# Designing a minibinder against an AraC/XylS-type domain

The binder covers a largely helical surface of an HTH AraC/XylS-type domain-containing protein from Halieaceae, where leucines and aromatic rings lie among charged side chains. All structures and binding effects here are inferred by computation, not observed in experiments.

Target: MPRERPSHQICTAERVLKILLESNLARVRADSVAETLGMSGTTLRRRLRQDHTCYQFLLDRVRQYRCERSLRDRWRPGKCLADELGYLEVNSFYRAFQRWTGLTYSQYREQSGY

Starting 70-residue binder: QDEFLNFFKNMSPNTKKIFLILFAYEVFGDEKEREEFIEIARSAANDKEAYEKLFEELEEKHRRNRRRRQ

Backbone model:
């Protein structure tokens, strides 16, 4: 596990998380996030490495968070949710979902009473 | 409902911290209160029990926020 950061300052990873949480995940791009933060894509990658993370990991965490929050309210068709989360193919979403939860999307629906 | 908490309990400490941060952005409207909460989450230093208590605090605040908006 990465060590906790020693500072109370907002790190680059947290700034990226905030931007992604407010973004349209179907369209957001790493270069656009870097531009919002006033840095190059190369600089963003370096700073995230210093935070012991990377852009793709943070994007996946925001995707997971939105997915789980959305499903608390109601069941969603998998194709619709995959599109909203920015997956080009629905099968990529299904694999990610199983990785996050240990359940297939169908198993989750059945277990949750949907 | 318990399933969201169960998924949280099975996350790595780093992922738990990220979820607490994201959930705090949803729950706290006031920036000062939100930053105070996130600082507590940072200071928990991968303490599993502390993270679960913080998650439950966010859930309770979320439920209270929903009741006020009804």
């Amino acid at each position: 596990m990465p060590r906790e950061r020693p500072s109370h300052q907002i790190c680059t990873a947290e700034r990226v998380l905030k931007i992604l949480l407010e973004s349209n995940l179907a369209r957001v791009r790493a270069d656009s996030v870097a531009e919002t933060l006033g840095m190059s894509g190369t600089t963003l990658r370096r700073r995230l490495r210093q935070d012991h993370t990377c852009y793709q990991f943070l994007l996946d965490r925001v995707r997971q968070y939105r997915c789980e929050r959305s499903l608390r309210d109601r069941w969603r068709p998998g194709k619709c949710l995959a599109d909203e989360l920015g997956y080009l193919e629905v099968n990529s979403f299904y694999r990610a979902f199983q990785r996050w939860t240990g359940l297939t999307y169908s198993q989750y629906r059945e277990q949750s009473g949907y | 409902q318990d399933e969201f908490l169960n998924f949280f309990k099975n996350m790595s400490p780093n992922t738990k911290k990220i979820f607490l941060i994201l959930f705090a952005y949803e729950v706290f409207g006031d920036e000062k209160e939100r930053e105070e909460f996130i600082e507590i989450a940072r200071s928990a230093a991968n303490d599993k029990e502390a993270y679960e208590k913080l998650f439950e605090e966010l859930e309770e605040k979320h439920r209270r926020n929903r009741r006020r908006r009804q």

Each trial mutates the incumbent, the best binder so far, and is compared with it.

## Helix 2 and the flanking helices

Q: What does F19Y do in helix 2?

A: It is expected to hurt. The phenylalanine packs against target Q64, Y65 and E68. Tyrosine adds a hydrogen bond to E68 but loses Q64, suggesting that the hydroxyl does not repay the altered packing.

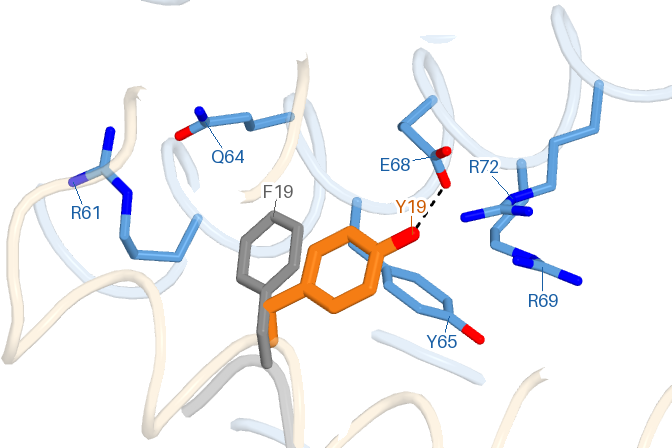
F19Y near target Q64, Y65 and E68, with the old side chain gray, the new one orange and target residues blue. Throughout, dashed lines are the polar contacts of just the one model drawn; the discussion ignores those that don't recur across predictions.

Q: What about E3D, F23Y and R42M together?

A: No real change is expected, so the incumbent stays. Binder D3 keeps a hydrogen bond to target S112 but trades Q111 for Y108. Binder Y23 swaps packing on target R69 for a hydrogen bond to R72, while M42 gives up the salt bridge to target E14. Gains and losses may cancel.

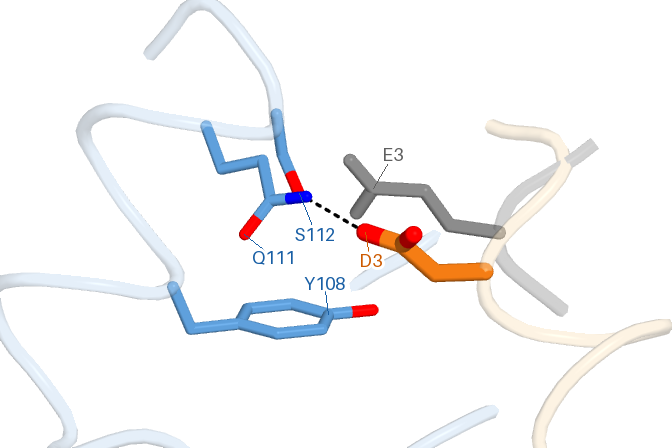
E3D beside target Y108, Q111 and S112.

Q: How does R66Y fare in helix 4?

A: Predicted binding stays about level. The salt bridge to target D73 disappears and tyrosine finds no lasting partner, so that bridge seems dispensable.

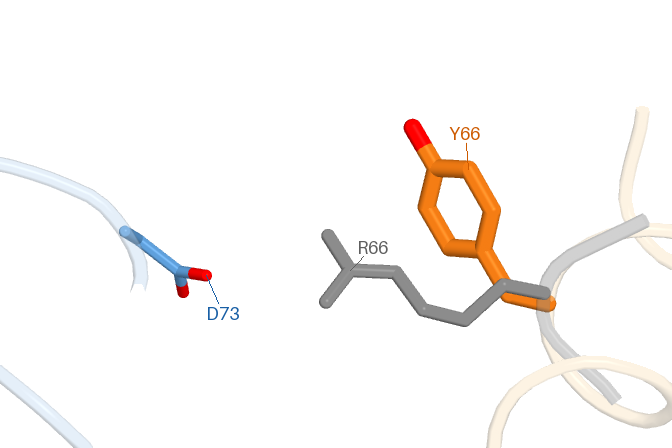
R66Y with target D73.

Q: What follows from E3R, F7T and L22A?

A: The set is expected to hurt badly. Binder E3 had hydrogen-bonded to target Q111 and S112, binder F7 lay against target T101 and Y108, and binder L22 nestled among target L17, L21, V62 and Y65. The mutant cannot be placed reliably. Shrinking two hydrophobic side chains is a plausible cause, though no mutation is isolated.

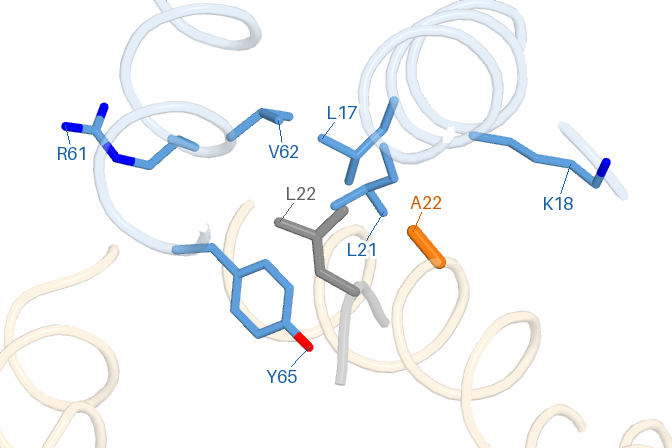
L22A among target L17, L21, V62 and Y65.

## Around the edges of the patch

Q: What happens with Y25F in helix 2?

A: This is expected to help, and F25 joins the incumbent. The ring stays against target K18, although contact with L21 drops out in this model. No new contact explains the gain; perhaps a plain ring better suits the lysine's hydrocarbon stem.

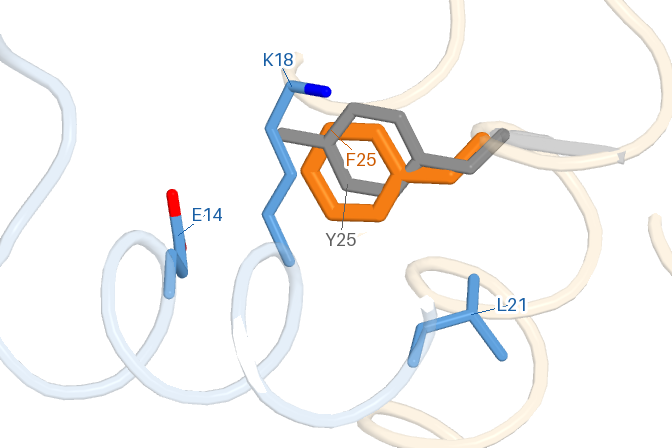
Y25F near target E14, K18 and L21.

Q: How do E3F, F4W and E59A perform?

A: Together they are expected to hurt. Binder F3 settles on target Y108, and W4 adds target Y65 to the old ring's contacts with E68, R69 and R72. However, binder A59 cannot keep the salt bridge to target R72, and binder F23 loses target R69. Added aromatic bulk does not ensure improvement.

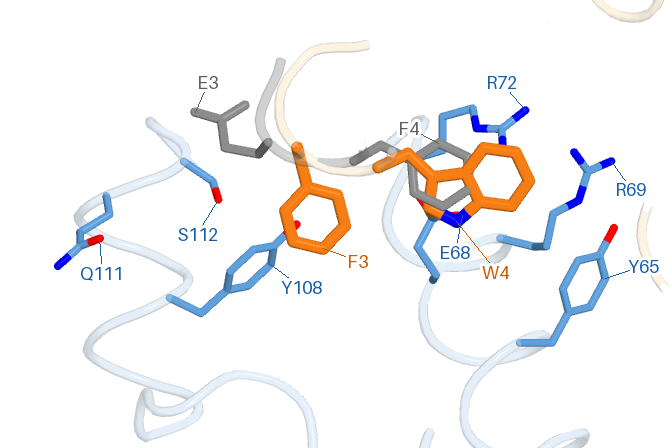
F4W and E3F with target Y65, E68, R69, R72 and Y108.

Q: What does F4E do alone in helix 1?

A: The mutation is expected to hurt. Packing against target E68, R69 and R72 gives way to no persistent contact, and target R69 switches its salt bridge from binder E26 to E59. Repulsion from target E68 might offset any attraction to the arginines.

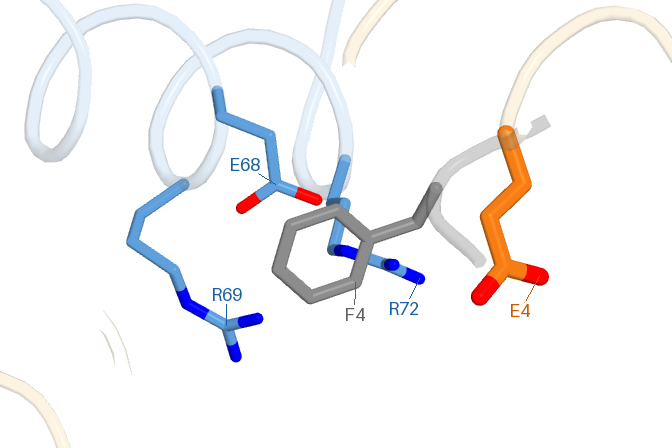
F4E beside target E68, R69 and R72.

Q: And E35F in helix 3?

A: It is expected to make little difference and is not kept. The glutamate touches target I10, while the ring also reaches H8 and Q9. Broader contact at this edge apparently brings no net benefit.

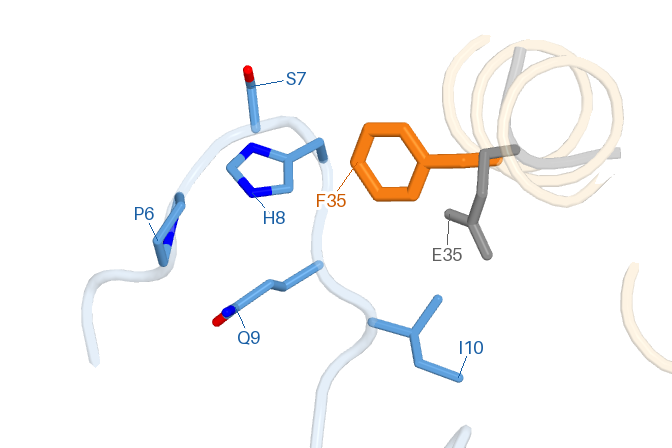
E35F near target H8, Q9 and I10.

Q: What comes of F25A, R63A and R66K?

A: This combination is expected to hurt severely. Binder A25 loses target K18 and only grazes L21. Binder position 63 has no stable partner either way, and K66 preserves the salt bridge to target D73. Losing the ring is the likeliest cause, but it is not tested separately.

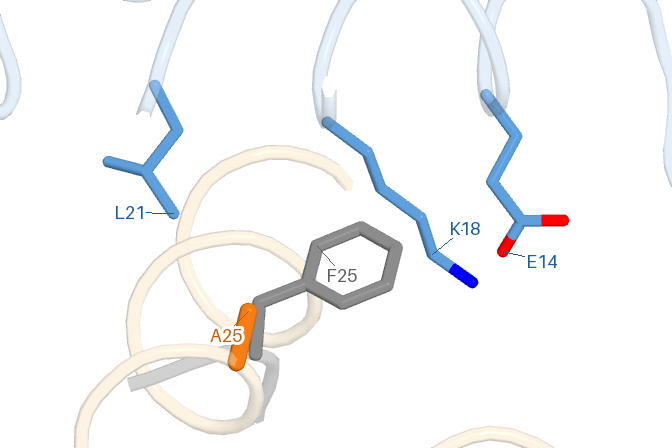
F25A with target E14, K18 and L21.

## Where helices 1 and 2 meet the target

Q: What is the effect of F4S?

A: It is expected to help, and S4 is carried forward. Serine gives up the ring's packing on target E68 and R69 but touches and hydrogen-bonds to R72. Binder F7, M11 and E26 gain contacts with target C67, Q64 and L21, respectively, while some polar links to target R69 vanish. A small, neutral residue may let the binder settle differently.

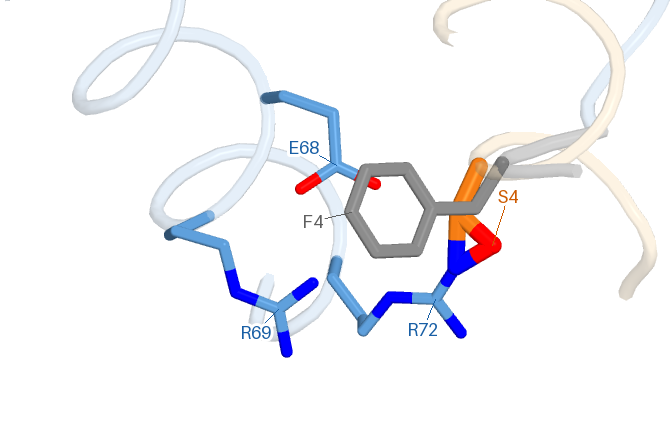
F4S beside target E68, R69 and R72.

Q: How does N10S fare in helix 1?

A: The swap is expected to hurt. Asparagine rests on target T101 and hydrogen-bonds to its backbone. The shorter serine bonds to the backbone of W100 instead, and the lost packing may explain the cost.

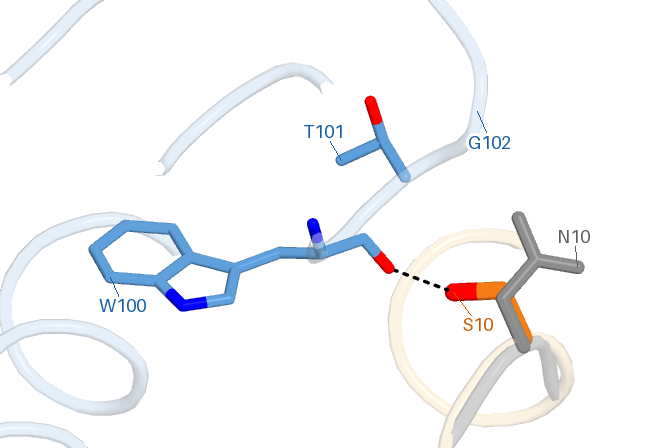
N10S near target W100, T101 and G102.

Q: What about L22R, F25M and F55Y?

A: They are expected to hurt greatly, and no trustworthy binding geometry emerges. Beforehand, binder L22 fills its hydrophobic site, F25 lies on target K18 and L21, and binder F55 merely brushes target E68 and R72. Burying a charge at position 22 is a likely problem, though the effects cannot be separated.

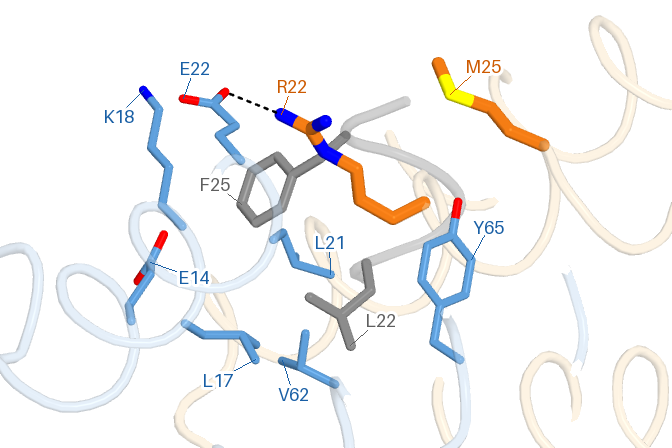
L22R and F25M with target L17, K18, L21, V62 and Y65.

Q: What does F23M do in helix 2?

A: On its own, it is expected to hurt. Phenylalanine packs on target Y65 and R69, whereas methionine keeps only Y65. The flat ring may cover this spot better in the current incumbent.

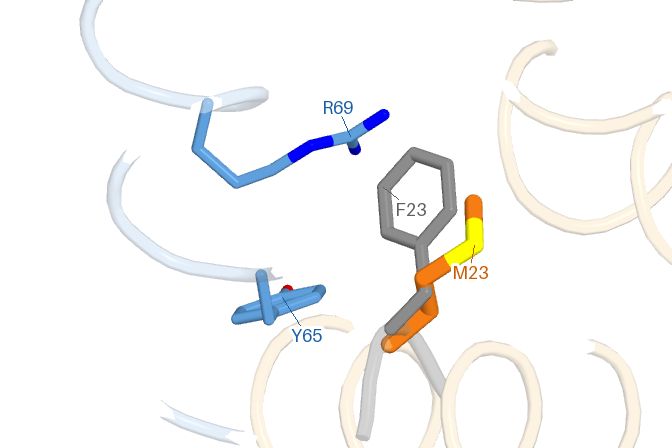
F23M beside target Y65 and R69.

## The binder's N-terminal end

Q: What if E3R and T15S accompany F23M?

A: The trio is expected to help, and all three enter the incumbent. Binder E3 only touched target S112; arginine also hydrogen-bonds to the backbones of R72 and S112, and packs on and bonds to Y114. Binder S15 replaces packing on target R61 with a hydrogen bond, while M23 again holds only target Y65. Since F23M alone is unfavorable, the gain probably comes from the other mutations or from the combination.

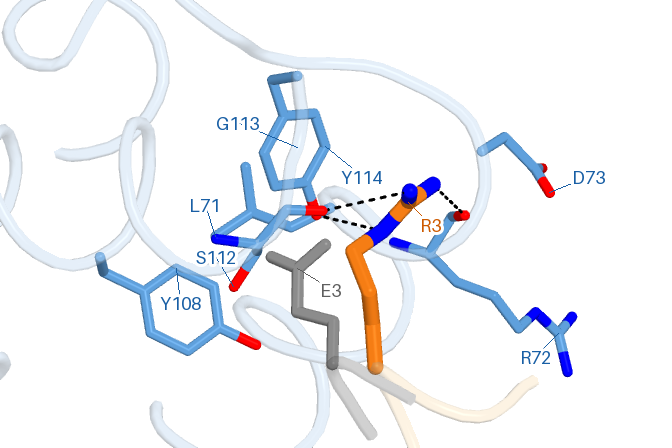
E3R near target R72, S112 and Y114.

Q: How does R3K compare?

A: Essentially no change is expected, so R3 stays. Lysine still packs on target S112 and Y114 but lacks arginine's hydrogen bonds. Length or positive charge may matter more than those bonds.

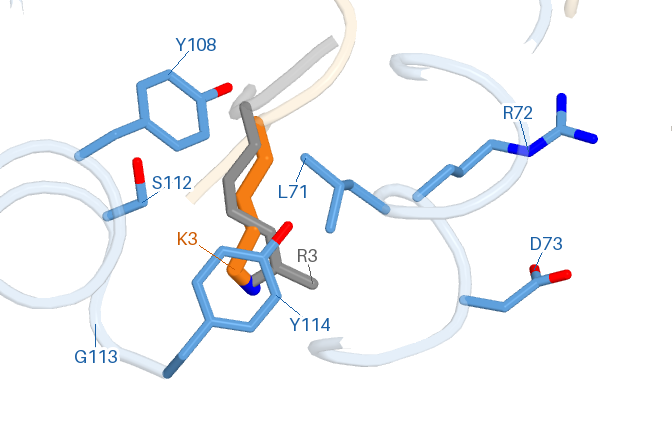
R3K with target R72, S112 and Y114.

Q: What does S4K do?

A: It is expected to hurt sharply. In the incumbent, serine now hydrogen-bonds to target E68. Lysine instead lies on target S112, its backbone bonding to Y108 and S112, while binder R3 loses its bond to target R72 and its packing on Y114. The long, charged side chain seems to displace this end of helix 1.

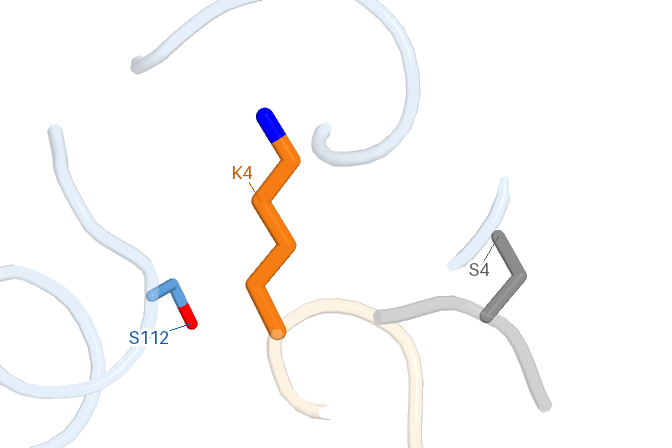
S4K near target S112, with the old binder overlaid on the new pose.

## The whole interface

The overall best design carries E3R, F4S, T15S, F23M and Y25F. It is predicted to bind far better than the start, with a confidently modelled interface.

Final binder: QDRSLNFFKNMSPNSKKIFLILMAFEVFGDEKEREEFIEIARSAANDKEAYEKLFEELEEKHRRNRRRRQ

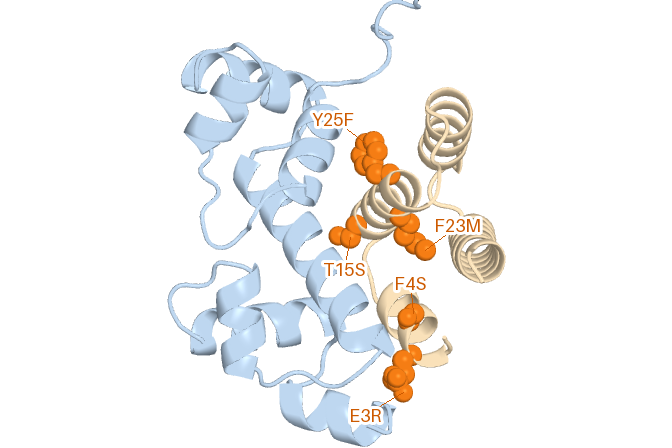
The final complex, with the target pale blue, the binder pale orange and side chains that differ from the start as orange spheres.

The predictions favor a hydrophobic center on binder helix 2: I18 against target L17, F57 and R61, and L22 among target L17, L21, V62 and Y65. Phenylalanine is preferred to tyrosine at binder position 19, over target Y65, and at 25, over target K18 and L21. On helix 1, binder F7 packs against target F97, T101 and Y108, and asparagine beats serine at position 10.

Around this center, they favor a small, neutral serine at binder position 4 and accept arginine or lysine at 3. Binder S15 and M23 are supported only in combination with R3. Binder E26, R42 and E59 form salt bridges to target R66, E14 and R69/R72, respectively, though their individual worth is untested.

The models argue against charge at binder position 4 and, from combined mutations only, against shrinking F7, L22 or F25 or putting a charge at 22.